# Nanobody recognition of a methionine-lined site on a DUF937 protein

The most distinctive residue of this site is a glutamate, the only acidic side chain on a surface made mostly of methionines, glycines and uncharged polar residues. It belongs to a DUF937 domain-containing protein from Hyphomicrobiales, and the binder is a nanobody. Every structure and outcome below is a structure prediction model's opinion of the interface; nothing was measured at the bench.

Target: MNELVSRVAENVGIAPDVAEKAIGMMLGFLQREADDGAVAKMIEAIPGASELVAKFNGEGAGSGGLLGGLMASFGGGVMALGQQLMSQGLGMGEITGLAKETMAVAREHAGDEVVDTVIASVPGLSQFV

Starting binder: DVQLVESGGGLVQAGGSLGLSCAASGTIFNIFLMGWYRQAPGKQREMVATSFDDGTTVYADSAKGRFTISRDNAKNTVYLQMNSLKPEDTAVYYCNYFTLDSRGNHEEYWGQGTQVTVSS

Predicted starting complex, target first:
Amino acid sequence: MNELVSRVAENVGIAPDVAEKAIGMMLGFLQREADDGAVAKMIEAIPGASELVAKFNGEGAGSGGLLGGLMASFGGGVMALGQQLMSQGLGMGEITGLAKETMAVAREHAGDEVVDTVIASVPGLSQFV
Amino acid sequence: DVQLVESGGGLVQAGGSLGLSCAASGTIFNIFLMGWYRQAPGKQREMVATSFDDGTTVYADSAKGRFTISRDNAKNTVYLQMNSLKPEDTAVYYCNYFTLDSRGNHEEYWGQGTQVTVSS
Repeated sequence: MNELVSRVAENVGIAPDVAEKAIGMMLGFLQREADDGAVAKMIEAIPGASELVAKFNGEGAGSGGLLGGLMASFGGGVMALGQQLMSQGLGMGEITGLAKETMAVAREHAGDEVVDTVIASVPGLSQFV
Repeated sequence: DVQLVESGGGLVQAGGSLGLSCAASGTIFNIFLMGWYRQAPGKQREMVATSFDDGTTVYADSAKGRFTISRDNAKNTVYLQMNSLKPEDTAVYYCNYFTLDSRGNHEEYWGQGTQVTVSS
């Protein structure tokens, strides 16, 4: 289990498999909605993050079938992401905690400038991180 | 101090129905959503149904077609009508409110839970 998944699971108080899926969903959302350059740098810098994105958003998503359709439907901004994470059993407190902890890990690896650019490029995200 | 109080839980035979309600003991401002979660022994908590302040509703797959969430904003009360109940619906059901003001401040409230038991 990578550092990001374990930190989110521990600090938010959710099961590791739930955290892994939720982080993958959130990172895939950012990859589609945030500034292309900044999000690529952020994901590249975080150990294991590109594997999570591929597992839950990419061609590998077909292995479960469950996540492929959900990832394709993220065209509704941060509220759509929140609703989809809630459909996975997360309360809004857990979702905001997951978002905050993920960005904290991202800042540690990619630096504040990259992460600030990602956050600023997604309408409404700054209220939750 | 605001408390959320669930009611309506109990024992029901498979195929039956129950209506749950959750009311706040005081005034809660800036409610962004009201929802229902459940947790069975040895399982992770799961969202059952959520109602957002804009009227949007979200249901877990296990609840779709059988459960209906509704709310009374004037009373800050949320309801869950559960039909066609199955033994696997047995769980403690919790209501959940999340507030979000215009400055981004947010709070989350949970009830203490009400037991729903569905016998075969």

Numbering runs sequentially along each chain, so it does not follow antibody numbering schemes. The glutamate is Glu94, and in the starting model the binder's framework Arg45 formed a salt bridge with it. Nearby, binder Tyr37 hydrogen-bonded to the backbone of target Leu90, and binder Glu108 to the backbone of target Met92 and Gly93. Binder Phe32, Leu33 and Phe52 covered target methionines, while Leu100 met target Phe128 near the end of the chain.

Each trial changed the running best. A variant predicted to bind more tightly replaced it; any other was set aside.

## CDR3 between Met92 and Phe128

Trial 1 introduced T56M + L100A, and the model predicted much looser binding. Binder Thr56, in CDR2, had only grazed target Gln83, whereas Leu100, in CDR3, had rested against target Phe128. The variant had no reliable modelled pose, so its new contacts are unknown. Alanine probably left too little side chain to cover Phe128, but the pairing hides each substitution's share.

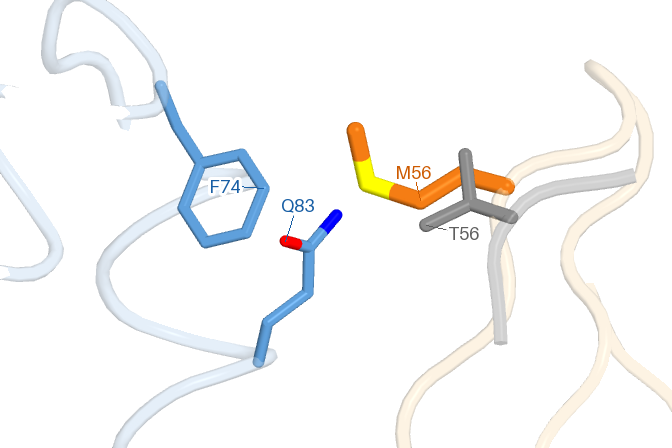
The T56M substitution, with the old side chain in gray, the new one in orange and target residues Phe74 and Gln83 in blue. Only one of the repeated predictions is pictured each time, with dashes for its possible hydrogen bonds; the discussion ignores those that don't recur across predictions.

In trial 2, the F98W + L100H form of the binder was predicted to grip the target far less tightly. Binder Phe98, in CDR3, had sat against target Met92 and Thr96, and Leu100 again against Phe128. The model could not settle on a pose. Tryptophan's extra bulk may have been hard to fit, and histidine is more polar than leucine; the trial could not separate the two.

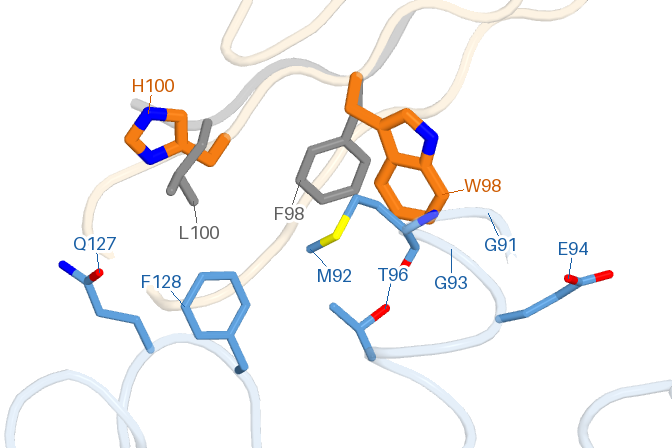
F98W and L100H laid onto the earlier design's pose, near target residues Met92, Thr96 and Phe128.

In the L100P + H106Q variant of trial 3, recognition of the target was predicted to be intact, about level with the running best, which stayed in place. Pro100 lost the contact with target Phe128. Gln106, also in CDR3, replaced a histidine that had only brushed target Thr96 and Lys100, and it gained a hydrogen bond to Thr96. The polar gain may have offset the lost hydrophobic contact.

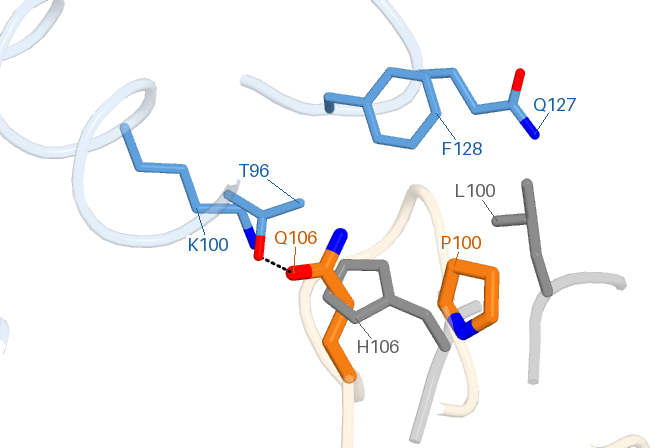
L100P and H106Q beside target residues Thr96, Lys100, Gln127 and Phe128.

## CDR1 over Met79 and Met92

Probably, F32V + L33W in trial 4 left the binder binding the target far less tightly, by the model's estimate. In CDR1, Phe32 had covered target Met79 and Leu33 had covered target Met92. No dependable pose came back for the pair. One substitution removed an aromatic ring and the other added a bulky one, so either could have disturbed the fit.

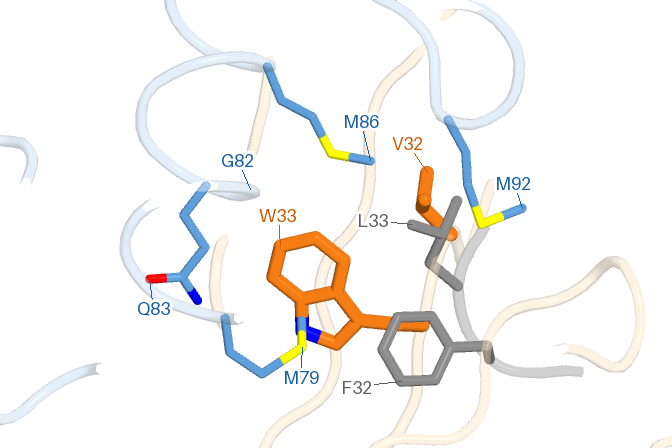
F32V and L33W near target residues Met79, Gln83, Met86 and Met92.

Trial 5 assessed L33Y + E108M; the binder was predicted to underperform the running best. Tyr33 left Met92 for target Met79 and Gln83, with a hydrogen bond to Gln83. Met108 touched Gln83 and no longer made Glu108's hydrogen bonds to the backbone of Met92 and Gly93. Methionine's side chain cannot replace those bonds, which may account for part of the loss. The whole pose also differed, so the contacts do not compare one for one.

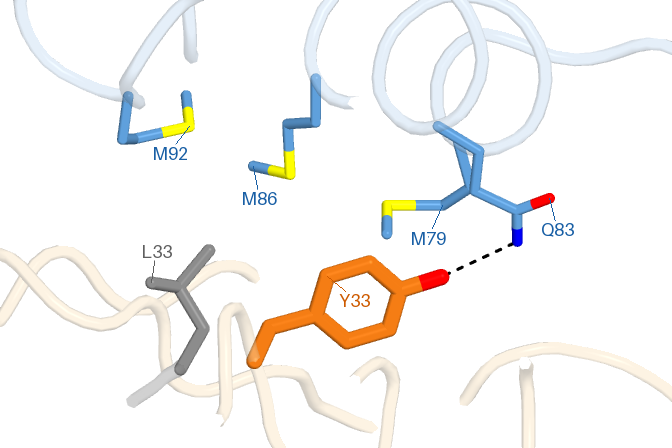
L33Y near target residues Met79, Gln83, Met86 and Met92.

With F32I + T50D introduced in trial 6, the model predicted much looser binding. Phe32 had covered target Met79, and Thr50, in CDR2, had touched target Met86. The variant's pose was unresolved. Aspartate would place a negative charge against a hydrophobic methionine, a likely penalty, though the loss of the Phe32 ring could have contributed as much.

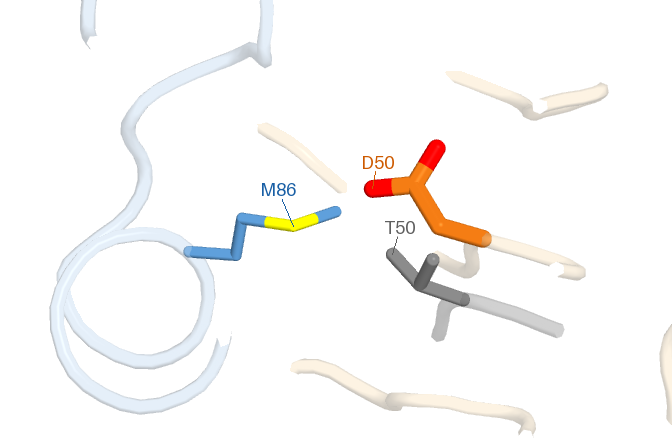
T50D beside target residue Met86.

In trial 7, the F32E + F98V form of the binder was predicted to grip the target far less tightly. The first substitution put a charge where a ring had met target Met79; the second shortened the side chain that had reached target Met92 and Thr96. Both probably cost hydrophobic contact, but with no trustworthy pose the balance between them stayed open.

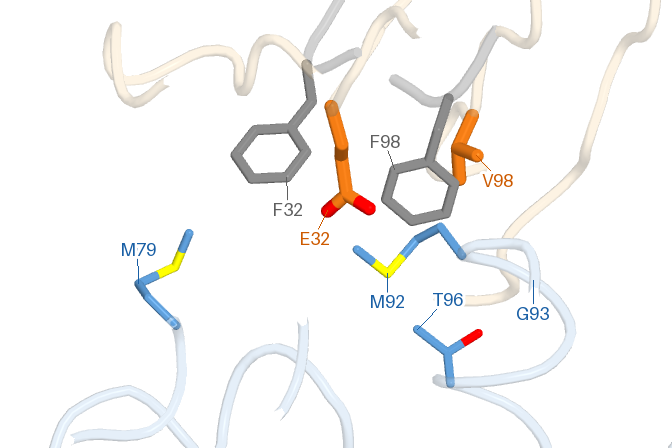
F32E and F98V near target residues Met79, Met92, Gly93 and Thr96.

In the F32A variant of trial 8, recognition of the target was predicted to be much poorer. This substitution came alone, so the predicted loss belongs to position 32. Phe32 had covered target Met79, and alanine removes nearly all of that hydrophobic surface, the likeliest reason the model lost its grip on a pose.

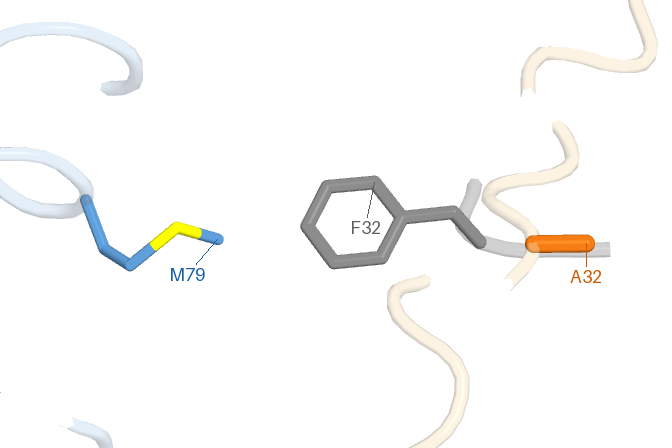
F32A beside target residue Met79.

## CDR2 beside Gln83, and its CDR3 neighbours

Probably, V58F in trial 9 left the binder binding the target more tightly, according to the model, and it became the running best. Residue 58, in CDR2, lay against target Gln83 both before and after. Phenylalanine offers a larger surface than valine for that contact, which may explain the gain, although the contacts themselves name no new partner.

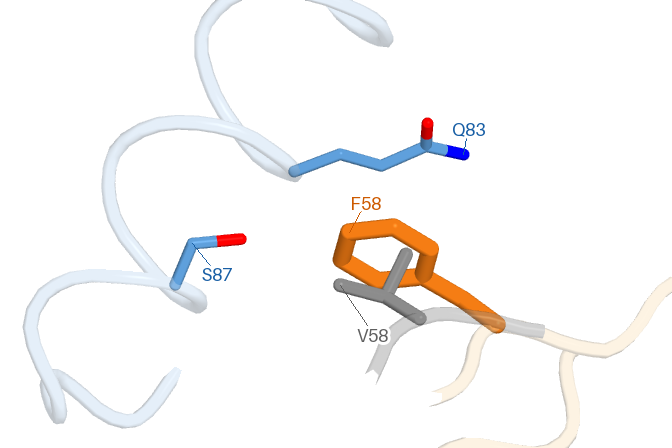
V58F near target residues Gln83 and Ser87.

Trial 10 assessed F58S + H106L; the binder was predicted to underperform the running best by a wide margin. Phe58 had lain against target Gln83, and His106 against target Thr96 and Lys100. Serine gives up most of the hydrophobic surface at 58, while leucine cannot hydrogen-bond through its side chain at 106. No clear pose emerged, and the two effects could not be told apart.

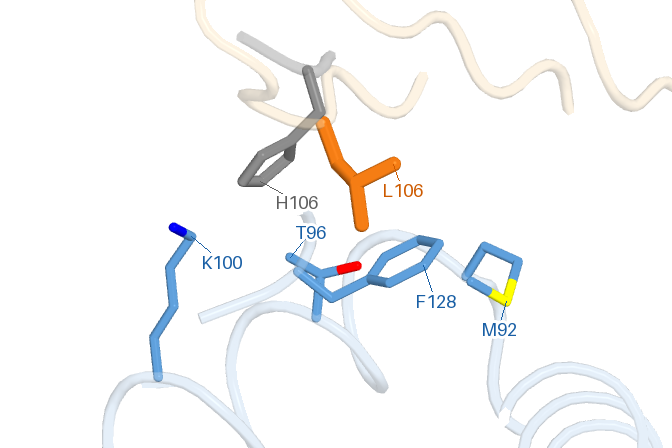
H106L laid onto the earlier design's pose, near target residues Met92, Thr96, Lys100 and Phe128.

Trial 11 introduced T56S + G104D, and the model predicted tighter binding; the variant became the running best. Residue 56 had no lasting contact with the target before or after. In CDR3, Gly104 had only skimmed target Gln127, while Asp104 lay firmly against it. Giving this position a polar side chain beside a polar glutamine plausibly helped, though T56S was not tested separately.

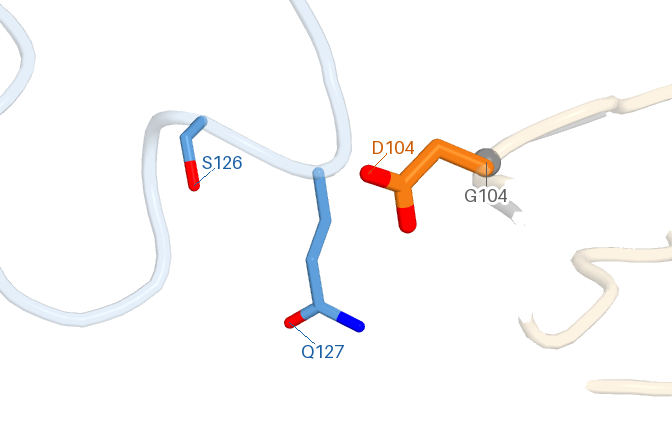
G104D near target residues Ser126 and Gln127.

In trial 12, the F52Y + L100R form of the binder was predicted to grip the target less tightly. In CDR2, Phe52 had touched target Met79, Gln83 and Met86; Tyr52 kept only Gln83, through a hydrogen bond. Arg100 merely skimmed Gln127 and Phe128. Both substitutions added polarity where hydrophobic contact had been, a plausible cause of the loss. Binder Tyr37 and His106 also lost their contacts with target Gly91 and Lys100.

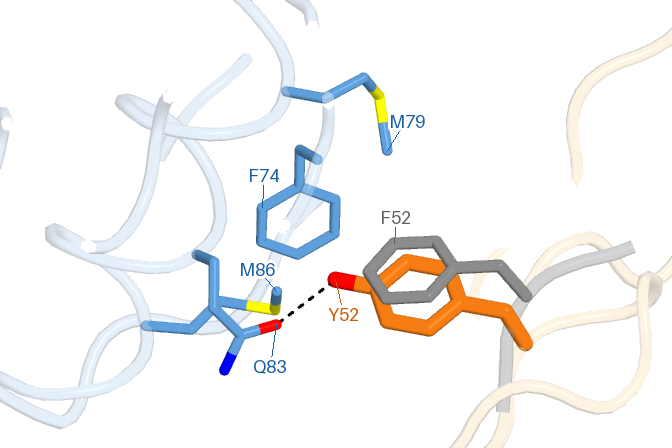
F52Y near target residues Phe74, Met79, Gln83 and Met86.

## CDR3 from Met92 to Lys100

In the F98M variant of trial 13, recognition of the target was predicted to be much poorer. Phe98 had been in contact with target Met92 and Gly93, and the model found no stable arrangement for its replacement. Methionine is hydrophobic but has no ring, so an aromatic side chain seems to matter here. No other substitution was involved.

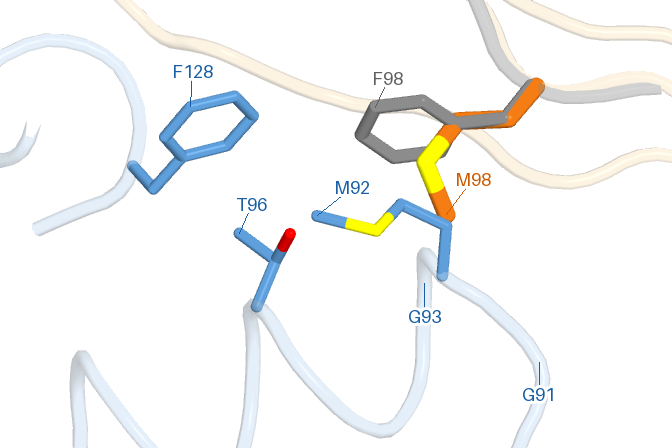
F98M laid onto the earlier design's pose, near target residues Met92, Gly93, Thr96 and Phe128.

Probably, F98W in trial 14 left the binder binding the target far less tightly, again by prediction. Tryptophan keeps an aromatic character but is larger than phenylalanine, and the model again had no firm pose. Size therefore seems to matter as well as aromaticity beside target Met92 and Gly93. Tested alone this time, the substitution accounts for the whole predicted loss.

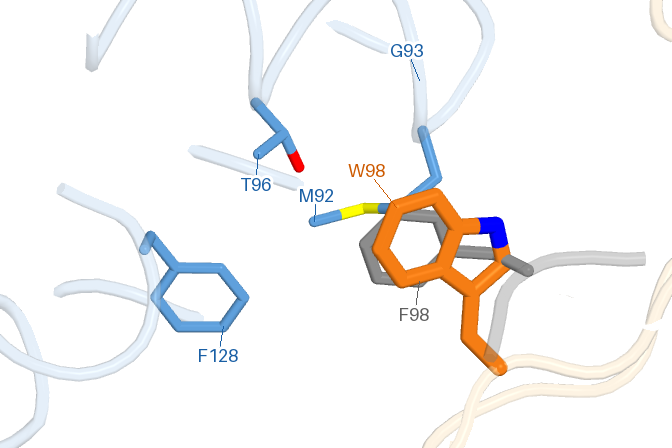
F98W near target residues Met92, Gly93, Thr96 and Phe128.

Trial 15 assessed L100I + D104T; the binder was predicted to outperform the running best, and it took that place. Ile100 kept the contact with target Phe128. Thr104 hydrogen-bonded to target Lys100 through both its backbone and its side chain, and lay against Gln127 and Phe128. Binder His106 also gained a hydrogen bond to Lys100, and Phe32 now reached Phe128. These added contacts plausibly explain the gain, but the two substitutions were not separated.

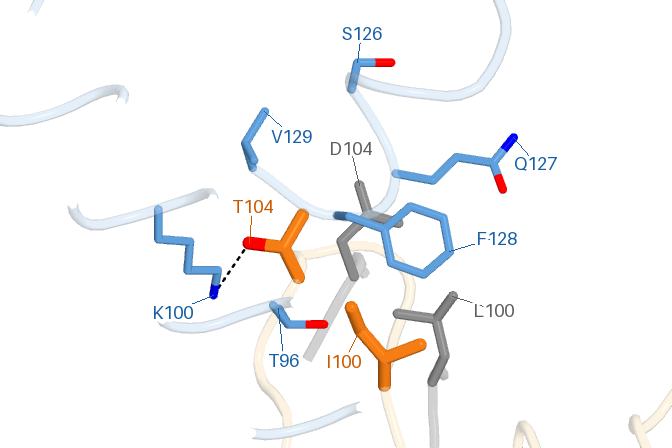
L100I and D104T near target residues Lys100, Gln127 and Phe128.

Trial 16 introduced F98H + E108L, and the model predicted much looser binding. Phe98 had touched target Met92, Gly93 and Thr96, while Glu108 had hydrogen-bonded to the backbone of Met92, Gly93 and Glu94. Histidine is smaller and more polar than phenylalanine, and leucine's side chain cannot make those hydrogen bonds. Either change could have hurt, and the pose was too uncertain to apportion the loss.

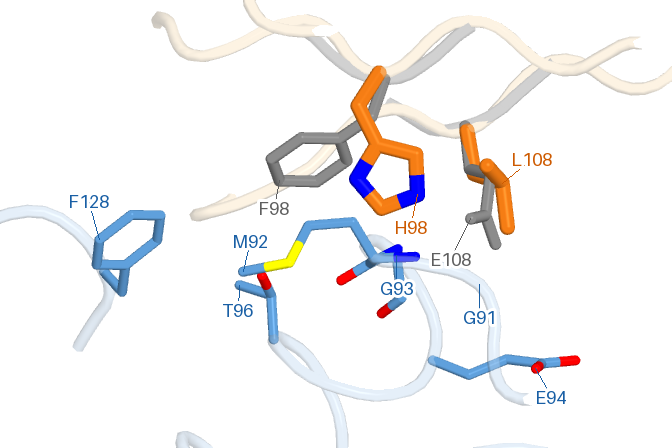
F98H and E108L laid onto the earlier design's pose, near target residues Met92, Gly93, Glu94 and Thr96.

## The overall best design

The trial 15 variant remained the overall best. It differs from the start by T56S, V58F, L100I and G104T, and was predicted to bind far more tightly, with a confidently modelled interface.

Final binder: DVQLVESGGGLVQAGGSLGLSCAASGTIFNIFLMGWYRQAPGKQREMVATSFDDGSTFYADSAKGRFTISRDNAKNTVYLQMNSLKPEDTAVYYCNYFTIDSRTNHEEYWGQGTQVTVSS

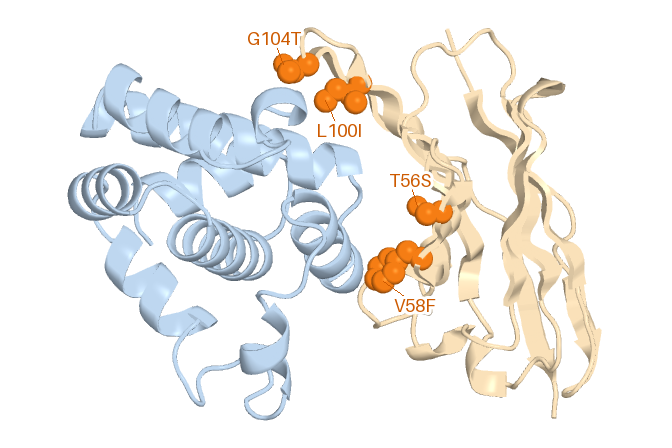
The whole final complex, with the target in pale blue, the binder in pale orange and the side chains that differ from the start as orange spheres.

## What this target wants from a binder

The predictions favor phenylalanine at binder positions 32 and 98. At 32, alanine alone was enough for a large predicted loss beside target Met79. At 98, methionine and tryptophan each did the same alone beside Met92, which points to a ring of phenylalanine's size. Phenylalanine at 58 is favored against Gln83. Phe52 and Leu33 look worth keeping against the methionines, though their replacements were tested only in pairs.

Toward the target's Lys100 and Phe128, the best prediction combined isoleucine at 100 with threonine at 104. Position 100 is not absolute, since proline there, paired with H106Q, held level. At 106, a side chain able to hydrogen-bond looks preferable to leucine, again from paired evidence.

Glu108 is best kept for its hydrogen bonds to the target's backbone, even though it sits near the like-charged Glu94. Arg45, which pairs with Glu94, was never varied, so its importance is only inferred. The main things to avoid are charge against the methionines, a shrunken side chain at 32, and any replacement of Phe98 tried here.